Scientist: The target is a type II toxin-antitoxin system RelE/ParE family toxin from the DPANN group.

Target sequence: MVYAVFATENLKKELSKLSQQTQTKITKIFLQLKENPYVGDSLKYKFFREKRIKEKRLYYLIYENLSAVLVVAIGGKKTQQKTINHIIYYLSEYKKYMENLFKK

Starting minibinder: SQEEKEERLARVIKRLAERGELTVENVLKAARELGLYKPIEPEPGMSEQEYLRRNFVRLQSSMGPYYSALPFPINQ

Modelled complex:
Amino acid sequence: MVYAVFATENLKKELSKLSQQTQTKITKIFLQLKENPYVGDSLKYKFFREKRIKEKRLYYLIYENLSAVLVVAIGGKKTQQKTINHIIYYLSEYKKYMENLFKK
Amino acid sequence: SQEEKEERLARVIKRLAERGELTVENVLKAARELGLYKPIEPEPGMSEQEYLRRNFVRLQSSMGPYYSALPFPINQ
Repeated sequence: MVYAVFATENLKKELSKLSQQTQTKITKIFLQLKENPYVGDSLKYKFFREKRIKEKRLYYLIYENLSAVLVVAIGGKKTQQKTINHIIYYLSEYKKYMENLFKK
Repeated sequence: SQEEKEERLARVIKRLAERGELTVENVLKAARELGLYKPIEPEPGMSEQEYLRRNFVRLQSSMGPYYSALPFPINQ
């Protein structure tokens, strides 16, 4: 099964500020997520994953009913728990946005 | 060029988001007009959601490994 991969506008903006070498690594991760989004480490929920890139972590959500992935944040170790808590707080809003993307 | 078509699609996506019309279907319509992908053939019993998802995956594959995302507003 191949998954559709989405990223928030805010994440895309943050990615564009990173070095070209780091952006290339992240692009390769997006390709991996298309084939198997479970390659990252599970966080509080099986659908909530992180993938390490050097000193940074890429955070994403798996929507199995849509066969889609939403990449929502990137951050370092120091901010990990704050980032995780923030994403969990907004889970229902992320889900609503993903469902709206597929409505007619 | 392919790069120009991709940049045009990015601008359409931003306009769709501003108008509250950002959906996979609307992105696919714009991408088809730009010649960025070839739609799959519908199959009997395939849901509309699955048809949209499969076409979006095809679009992402045609744009190469670097394209990842639809931008959309999320309050954060």

Colleague: Every structure and binding outcome here is computed rather than measured.

Scientist: The first round mutates the binder with R53K/A69K/L70A. Helical R53 hydrogen-bonds to the target's V2 backbone and touches its S67 and F102. In the binder's strand, A69 meets target F6 and A7, and L70 grazes A7. Gain, loss or no change?

Colleague: A predicted loss, with no reliable placement of the binder. Adding charge and removing hydrophobic bulk may suit that strand poorly, but no mutation is isolated.

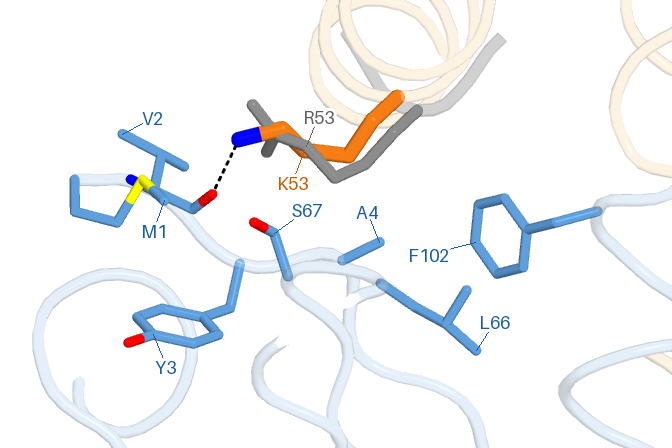
R53K near target V2, S67 and F102, with old side chains gray, new ones orange and target residues blue. Each close-up shows one of several predicted models, with close polar atoms joined by dashes; the text counts only contacts that most of the models share.

Scientist: Y67M/A69F changes loop residue Y67, which has no stable contact, and A69 beside target F6 and A7. Should it gain binding?

Colleague: Yes, a gain is predicted, making this the best design so far. F69 reaches target L15 and F30, while M67 makes no lasting contact. The ring plausibly covers hydrophobic surface beyond alanine's reach.

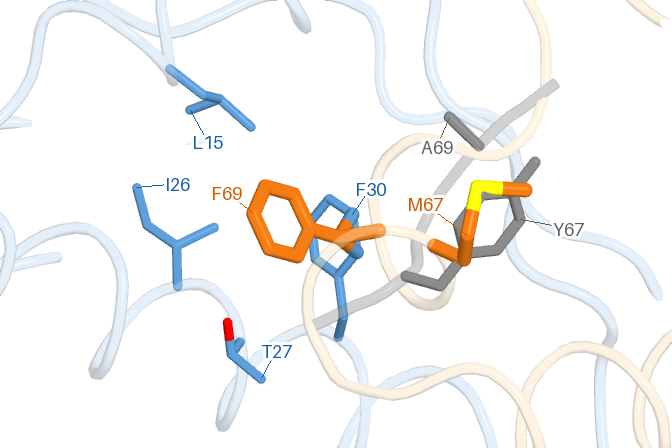
A69F and Y67M with target L15, I26, T27 and F30.

Scientist: In E25Y/P71R, helical E25 brushes target K104 and loop residue P71 has no regular partner. Could the hold tighten?

Colleague: No, the modelled hold is looser. Y25 rests against target K104, and R71 skims E9. Losing an acid near lysine, or proline's rigidity, may outweigh those contacts.

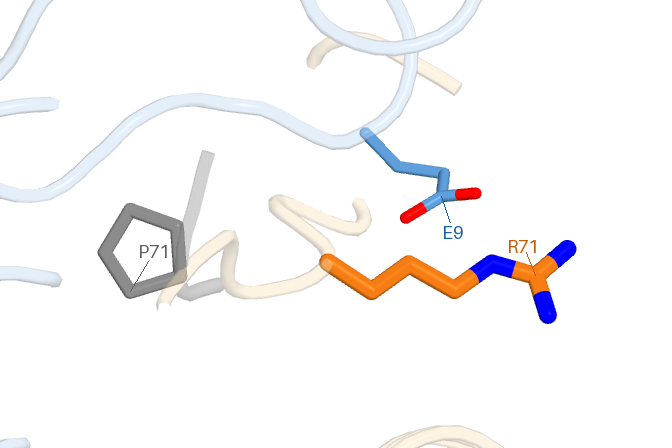
P71R beside target E9.

Scientist: Is V24E/L52Y an improvement, with I74S added? Helical V24 touches target F6, L101 and F102 and shares a backbone hydrogen bond with L101. L52 grazes target F102, and I74 meets target T8.

Colleague: No, it is a large predicted step backward, without a dependable pose. Burying glutamate among hydrophobic residues is one likely cost.

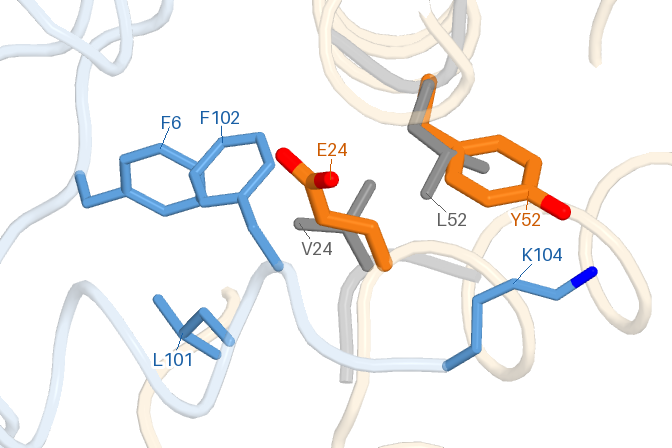
V24E and L52Y by target F6, L101, F102 and K104.

Scientist: V24A/V57A/P71L shrinks that same valine and helical V57, which touches target V2 and A4, and replaces the unengaged P71. Which way does binding go?

Colleague: Sharply down in the prediction, with no clear docking. Alanines probably leave gaps where the valines fit, though the proline change could contribute.

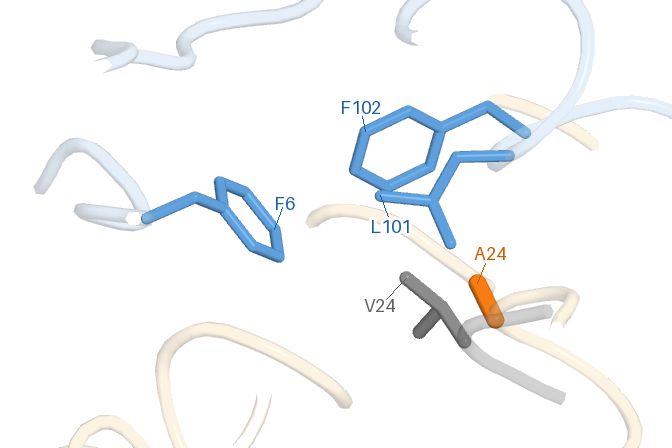
V24A near target F6, L101 and F102.

Scientist: For F56I/R58K/S68L, helical F56 lies against target F6, R58 has no stable partner, and strand residue S68 brushes target V5 and F30. Is this a gain-of-binding variant?

Colleague: Yes, a large predicted gain, and it becomes the best design so far. I56 and L68 both touch target F6, and L68 forms a backbone hydrogen bond with target A7. Binder M67 now meets target F6 and A7, and Q60 bonds to target K34, although V24 leaves target F6 and F69 leaves target F30. Better strand pairing may explain it, but the mutations share the credit.

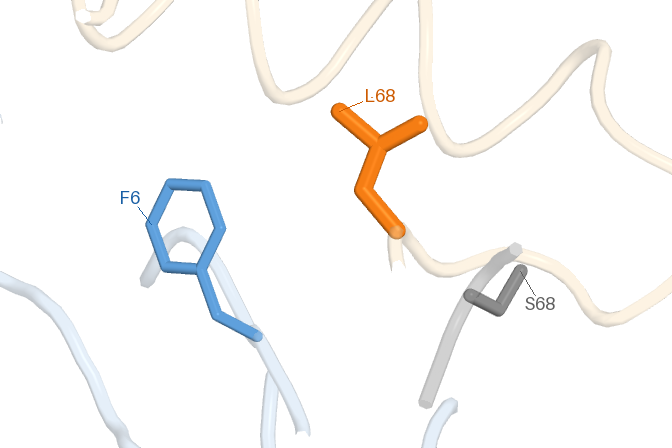
S68L next to target F6.

Scientist: Could R53K/F69S/F72W grip more tightly? R53 now touches target S67, F69 meets target A7, K12 and L15, and loop residue F72 meets target T8, Y94 and Y97.

Colleague: No, the predicted grip weakens. K53 bonds to the target's V2 backbone and W72 adds target L70 and E93, but S69 keeps only K12. Binder M67 and L68 leave target F6, and Q60 loses its bond to target K34. Removing the ring at 69 may unsettle the strand.

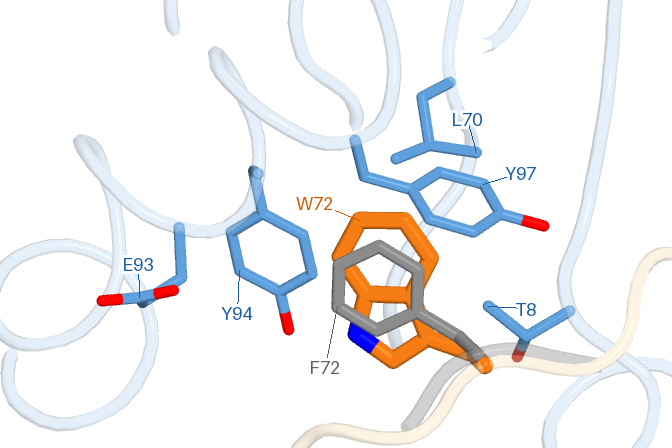
F72W among target T8, L70, E93, Y94 and Y97.

Scientist: Does A10E/Q49I/R53K improve on the best design so far? Helical A10 has no lasting contact, Q49 bonds to the target's N65 backbone, and R53 touches target S67.

Colleague: No, they are predicted to be roughly equal. E10 forms a salt bridge with target K12, and K53 adds a bond to the target's V2 backbone, but I49 has no steady partner. The effects may cancel.

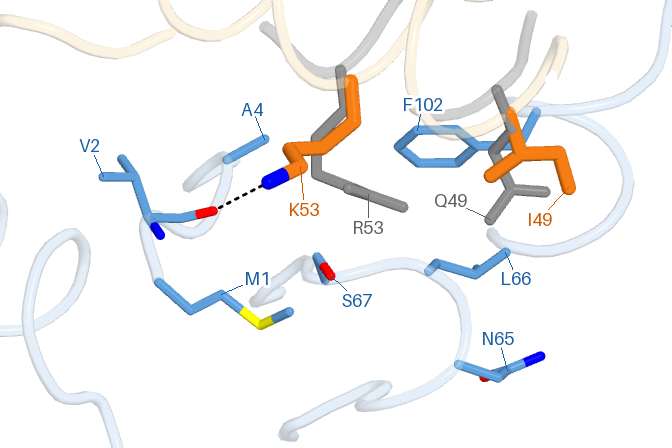
R53K and Q49I near target V2, N65 and S67.

Scientist: V24Y/I56W enlarges V24, against target L101 and F102, and I56, against target F6. Gain, loss or neither?

Colleague: A large computed loss, leaving the binder's position uncertain. One or both rings probably crowd a snug interface.

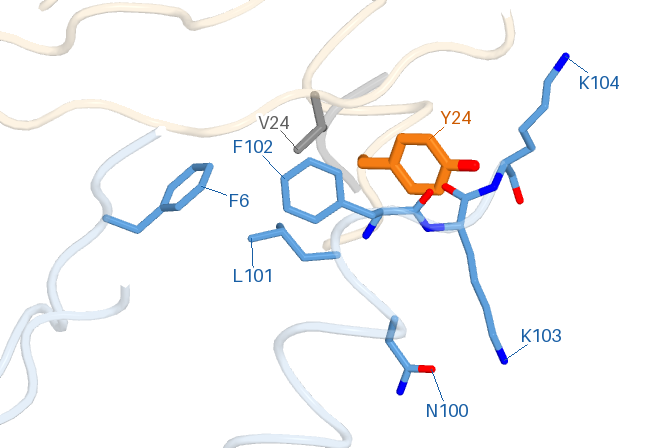
V24Y near target F6, L101 and F102.

Scientist: Should R53G/P65A/L68E gain binding? R53 touches target S67, loop residue P65 skims target T27 and F30, and L68 meets target F6 while pairing with the A7 backbone.

Colleague: No, predicted binding falls steeply. G53 and A65 have no stable contacts, and E68 only grazes target K12. Binder Q60, M67 and F69 lose contacts too. Charge beside target F6 may disrupt the pairing, and glycine may weaken the helix.

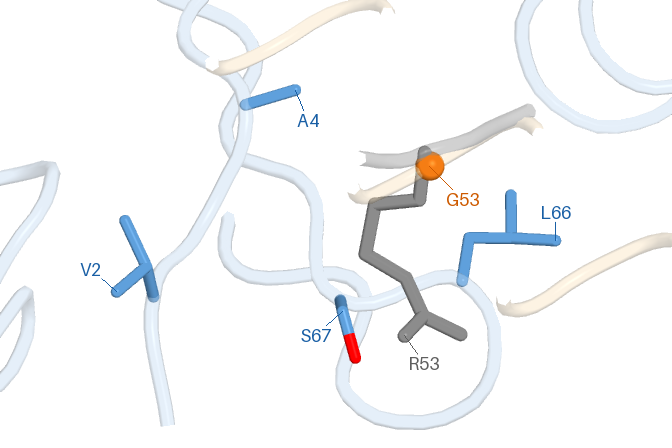
R53G with target V2, A4, L66 and S67.

Scientist: In E48V/Q49F/Y66F, helical E48 salt-bridges target K104 and Q49 bonds to the target's N65 backbone. Loop residue Y66 touches target T27 and L31, and its backbone bonds to K34. A tighter hold?

Colleague: No, a much looser predicted hold, with no trustworthy pose. Each mutation removes a polar group, possibly costing polar contacts and exposing greasy surface.

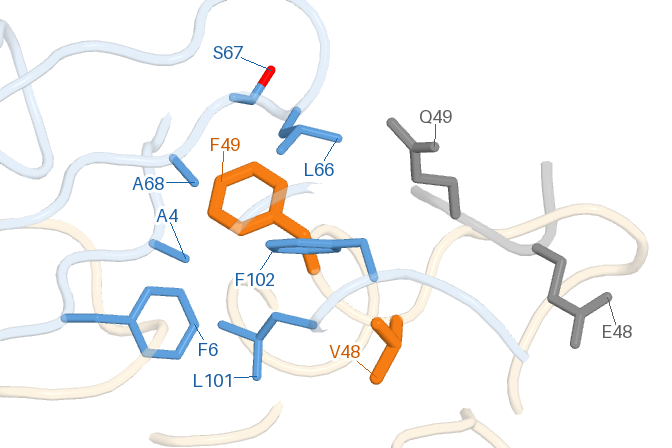
Q49F and E48V near target L66, S67 and F102.

Scientist: Is A10E/R53K an improvement? Again, A10 has no partner and R53 touches target S67.

Colleague: Yes, a predicted improvement, and now the best design so far. E10 salt-bridges target K12, while K53 stays against target S67. Binder K14 gains a salt bridge with target E9, and Q60 and L68 gain contacts with target V5. Complementary charges plausibly help. Adding Q49I cancelled this gain earlier, yet Q49's bond to target N65 disappears here too, so that bond doesn't explain the difference.

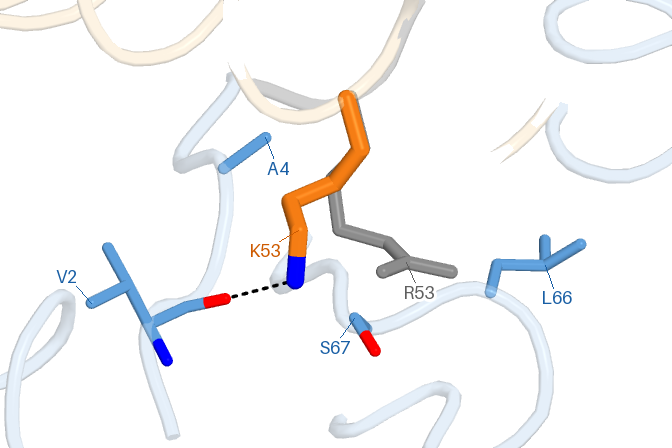
R53K beside target V2, A4, L66 and S67.

Scientist: I56F/L70I changes I56, against target F6, and L70, which touches target F6 and Y97 and pairs with the A7 and E9 backbone. What happens?

Colleague: A large predicted loss. I70 keeps those contacts and F56 adds target A4, but binder Q60 loses target A4 and K34, and Y66 loses target T27. The ring may displace Q60, though isoleucine's branching at 70 could also matter.

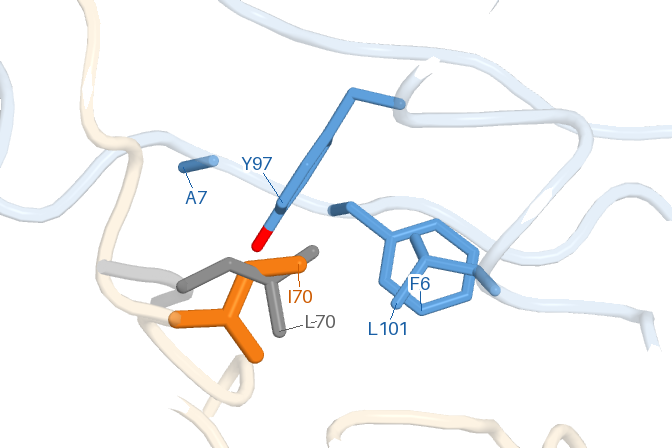
L70I with target F6, A7, Y97 and L101.

Scientist: Should K53R/M67P count as gaining binding? K53 touches target S67, and M67 meets target V5, F6, A7 and F30.

Colleague: No, the prediction is neutral, so the design stays unchanged. P67 keeps methionine's partners, and R53 bonds to the target's V2 backbone. Other contacts come and go, suggesting both positions tolerate these similar replacements.

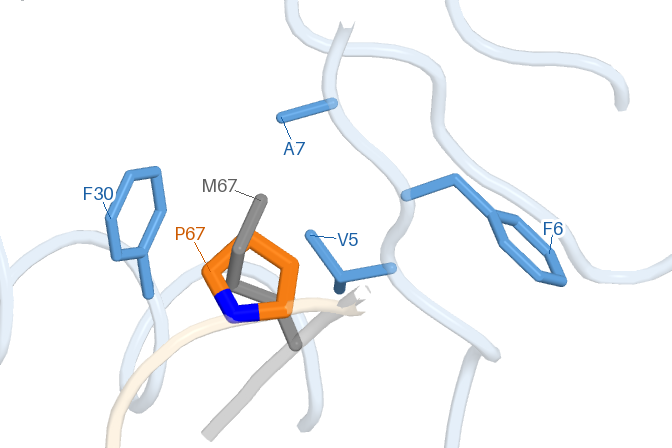
M67P against target V5, F6, A7 and F30.

Scientist: In L22T/Q60F, loop residue L22 rests on target L101. Helical Q60 touches target A4 and V5 and hydrogen-bonds to the V5 backbone and K34. Could this hold better?

Colleague: No, the modelled hold is far looser. F60 touches target A4, V5 and F6, but its ring cannot replace those hydrogen bonds. T22 only skims target Y97, N100 and L101, and binder P73 leaves Y97. Both polar anchoring and hydrophobic cover seem to suffer.

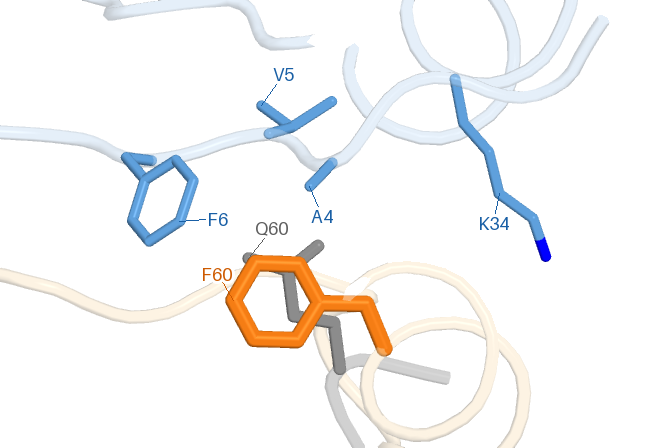
Q60F by target A4, V5, F6 and K34.

Scientist: Does K14E/L22N/P71L improve things? Helical K14 salt-bridges target E9, L22 touches target L101, and P71 brushes target E9 and Y97.

Colleague: No, it is a major predicted setback. N22 bonds to target Y97 and L71 meets target K12, but E14 has no lasting contact and Q60 loses its bond to target K34. Repulsion from target E9 and uncovering L101 are plausible costs.

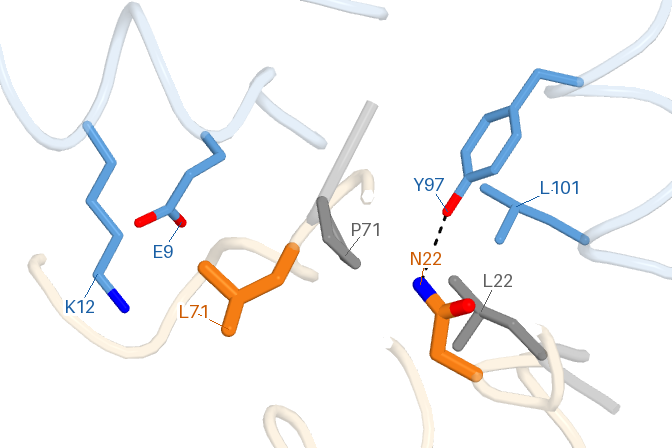
P71L and L22N near target E9, K12, Y97 and L101.

Scientist: L22Y/I56P/L70G changes L22 at target L101, I56 at target F6, and L70 in the paired strand. Gain or loss, if either?

Colleague: A large predicted loss, with no settled pose. Proline tends to break helices and glycine loosens strands, so the binder's shape may suffer.

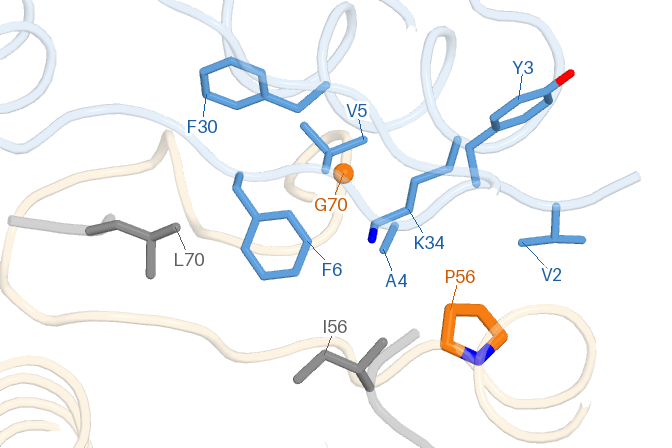
L70G and I56P near target A4, V5 and F6.

Scientist: Should E25R/F69I/N75S gain binding? E25 grazes target K104, F69 meets target A7, K12 and L15, and N75, near the binder's end, brushes target N10 and H86.

Colleague: No, predicted binding drops. R25 and S75 make only glancing contacts. I69 touches target E9 and K12 but misses A7 and L15, suggesting that hydrophobicity without reach is insufficient.

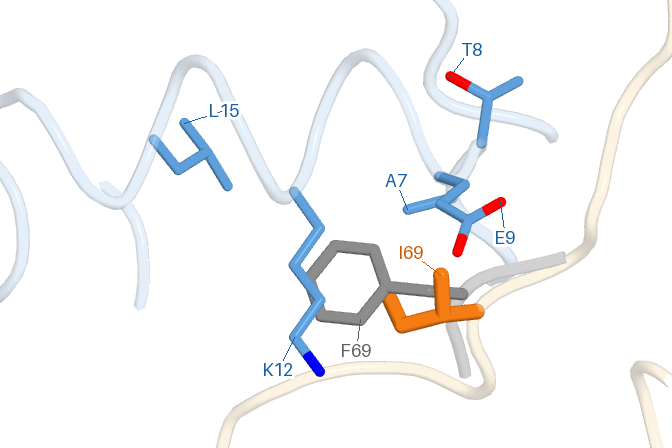
F69I with target A7, E9, K12 and L15.

Scientist: Could I56E/F69T tighten the hold? I56 lies against target F6, and F69 against target A7, K12 and L15.

Colleague: No, the expected hold is far weaker, with no reliable docking. Both mutations bring polar groups to hydrophobic surfaces, probably shedding water with little in return.

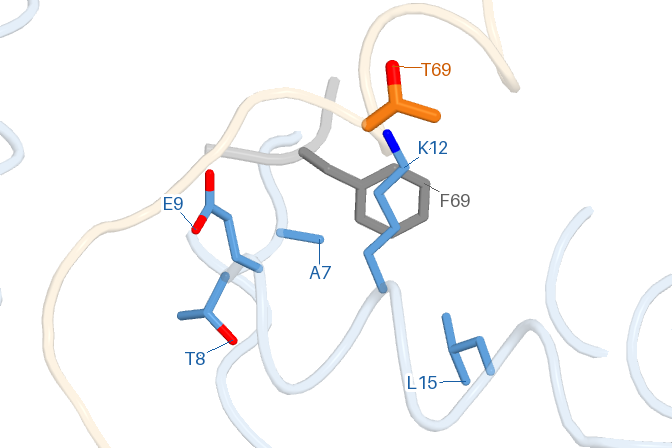
F69T with target A7, E9, K12 and L15.

Scientist: Which design is best overall?

Colleague: The one carrying A10E/R53K/F56I/R58K/Y67M/S68L/A69F. Its modelled interface is confident, and it is predicted to bind far better than the start.

Final sequence: SQEEKEERLERVIKRLAERGELTVENVLKAARELGLYKPIEPEPGMSEQEYLKRNIVKLQSSMGPYMLFLPFPINQ

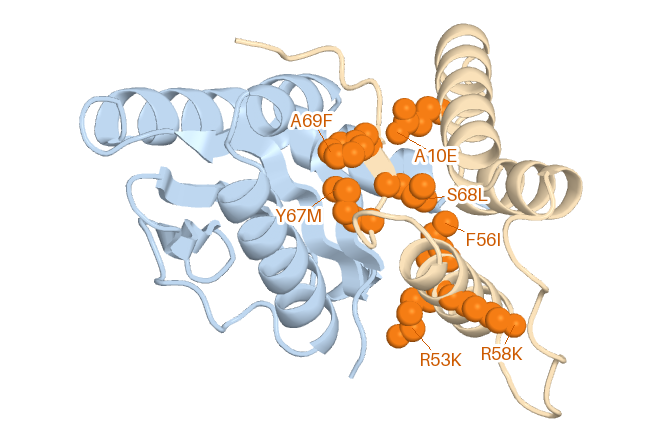
The final complex, with the target pale blue, the binder pale orange and side chains that differ from the start as orange spheres.

Scientist: So what does this target want from a binder?

Colleague: The predictions favor a hydrophobic strand, binder L68, F69 and L70, pairing with the target's backbone at V5, A7 and E9, with the ring at 69 reaching target L15. They favor compact hydrophobic side chains at binder 24, 56 and 57, against target L101 and F102, F6, and V2 and A4 respectively, plus leucine at 22. Binder Y66 and M67 cover target T27, F30 and L31, and F72 covers target Y94 and Y97.

For polar contacts, they favor binder Q60 bonding to target V5 and K34, an acid at 10 facing target K12, and a base at 14 facing target E9. Lysine or arginine appears acceptable at 53.

Since mutations came in groups, individual roles remain inferences. Still, the predictions disfavor charges or large rings at 24 and 56, charge at 68, smaller residues at 69, and glycine or proline within the contacting helix and strand.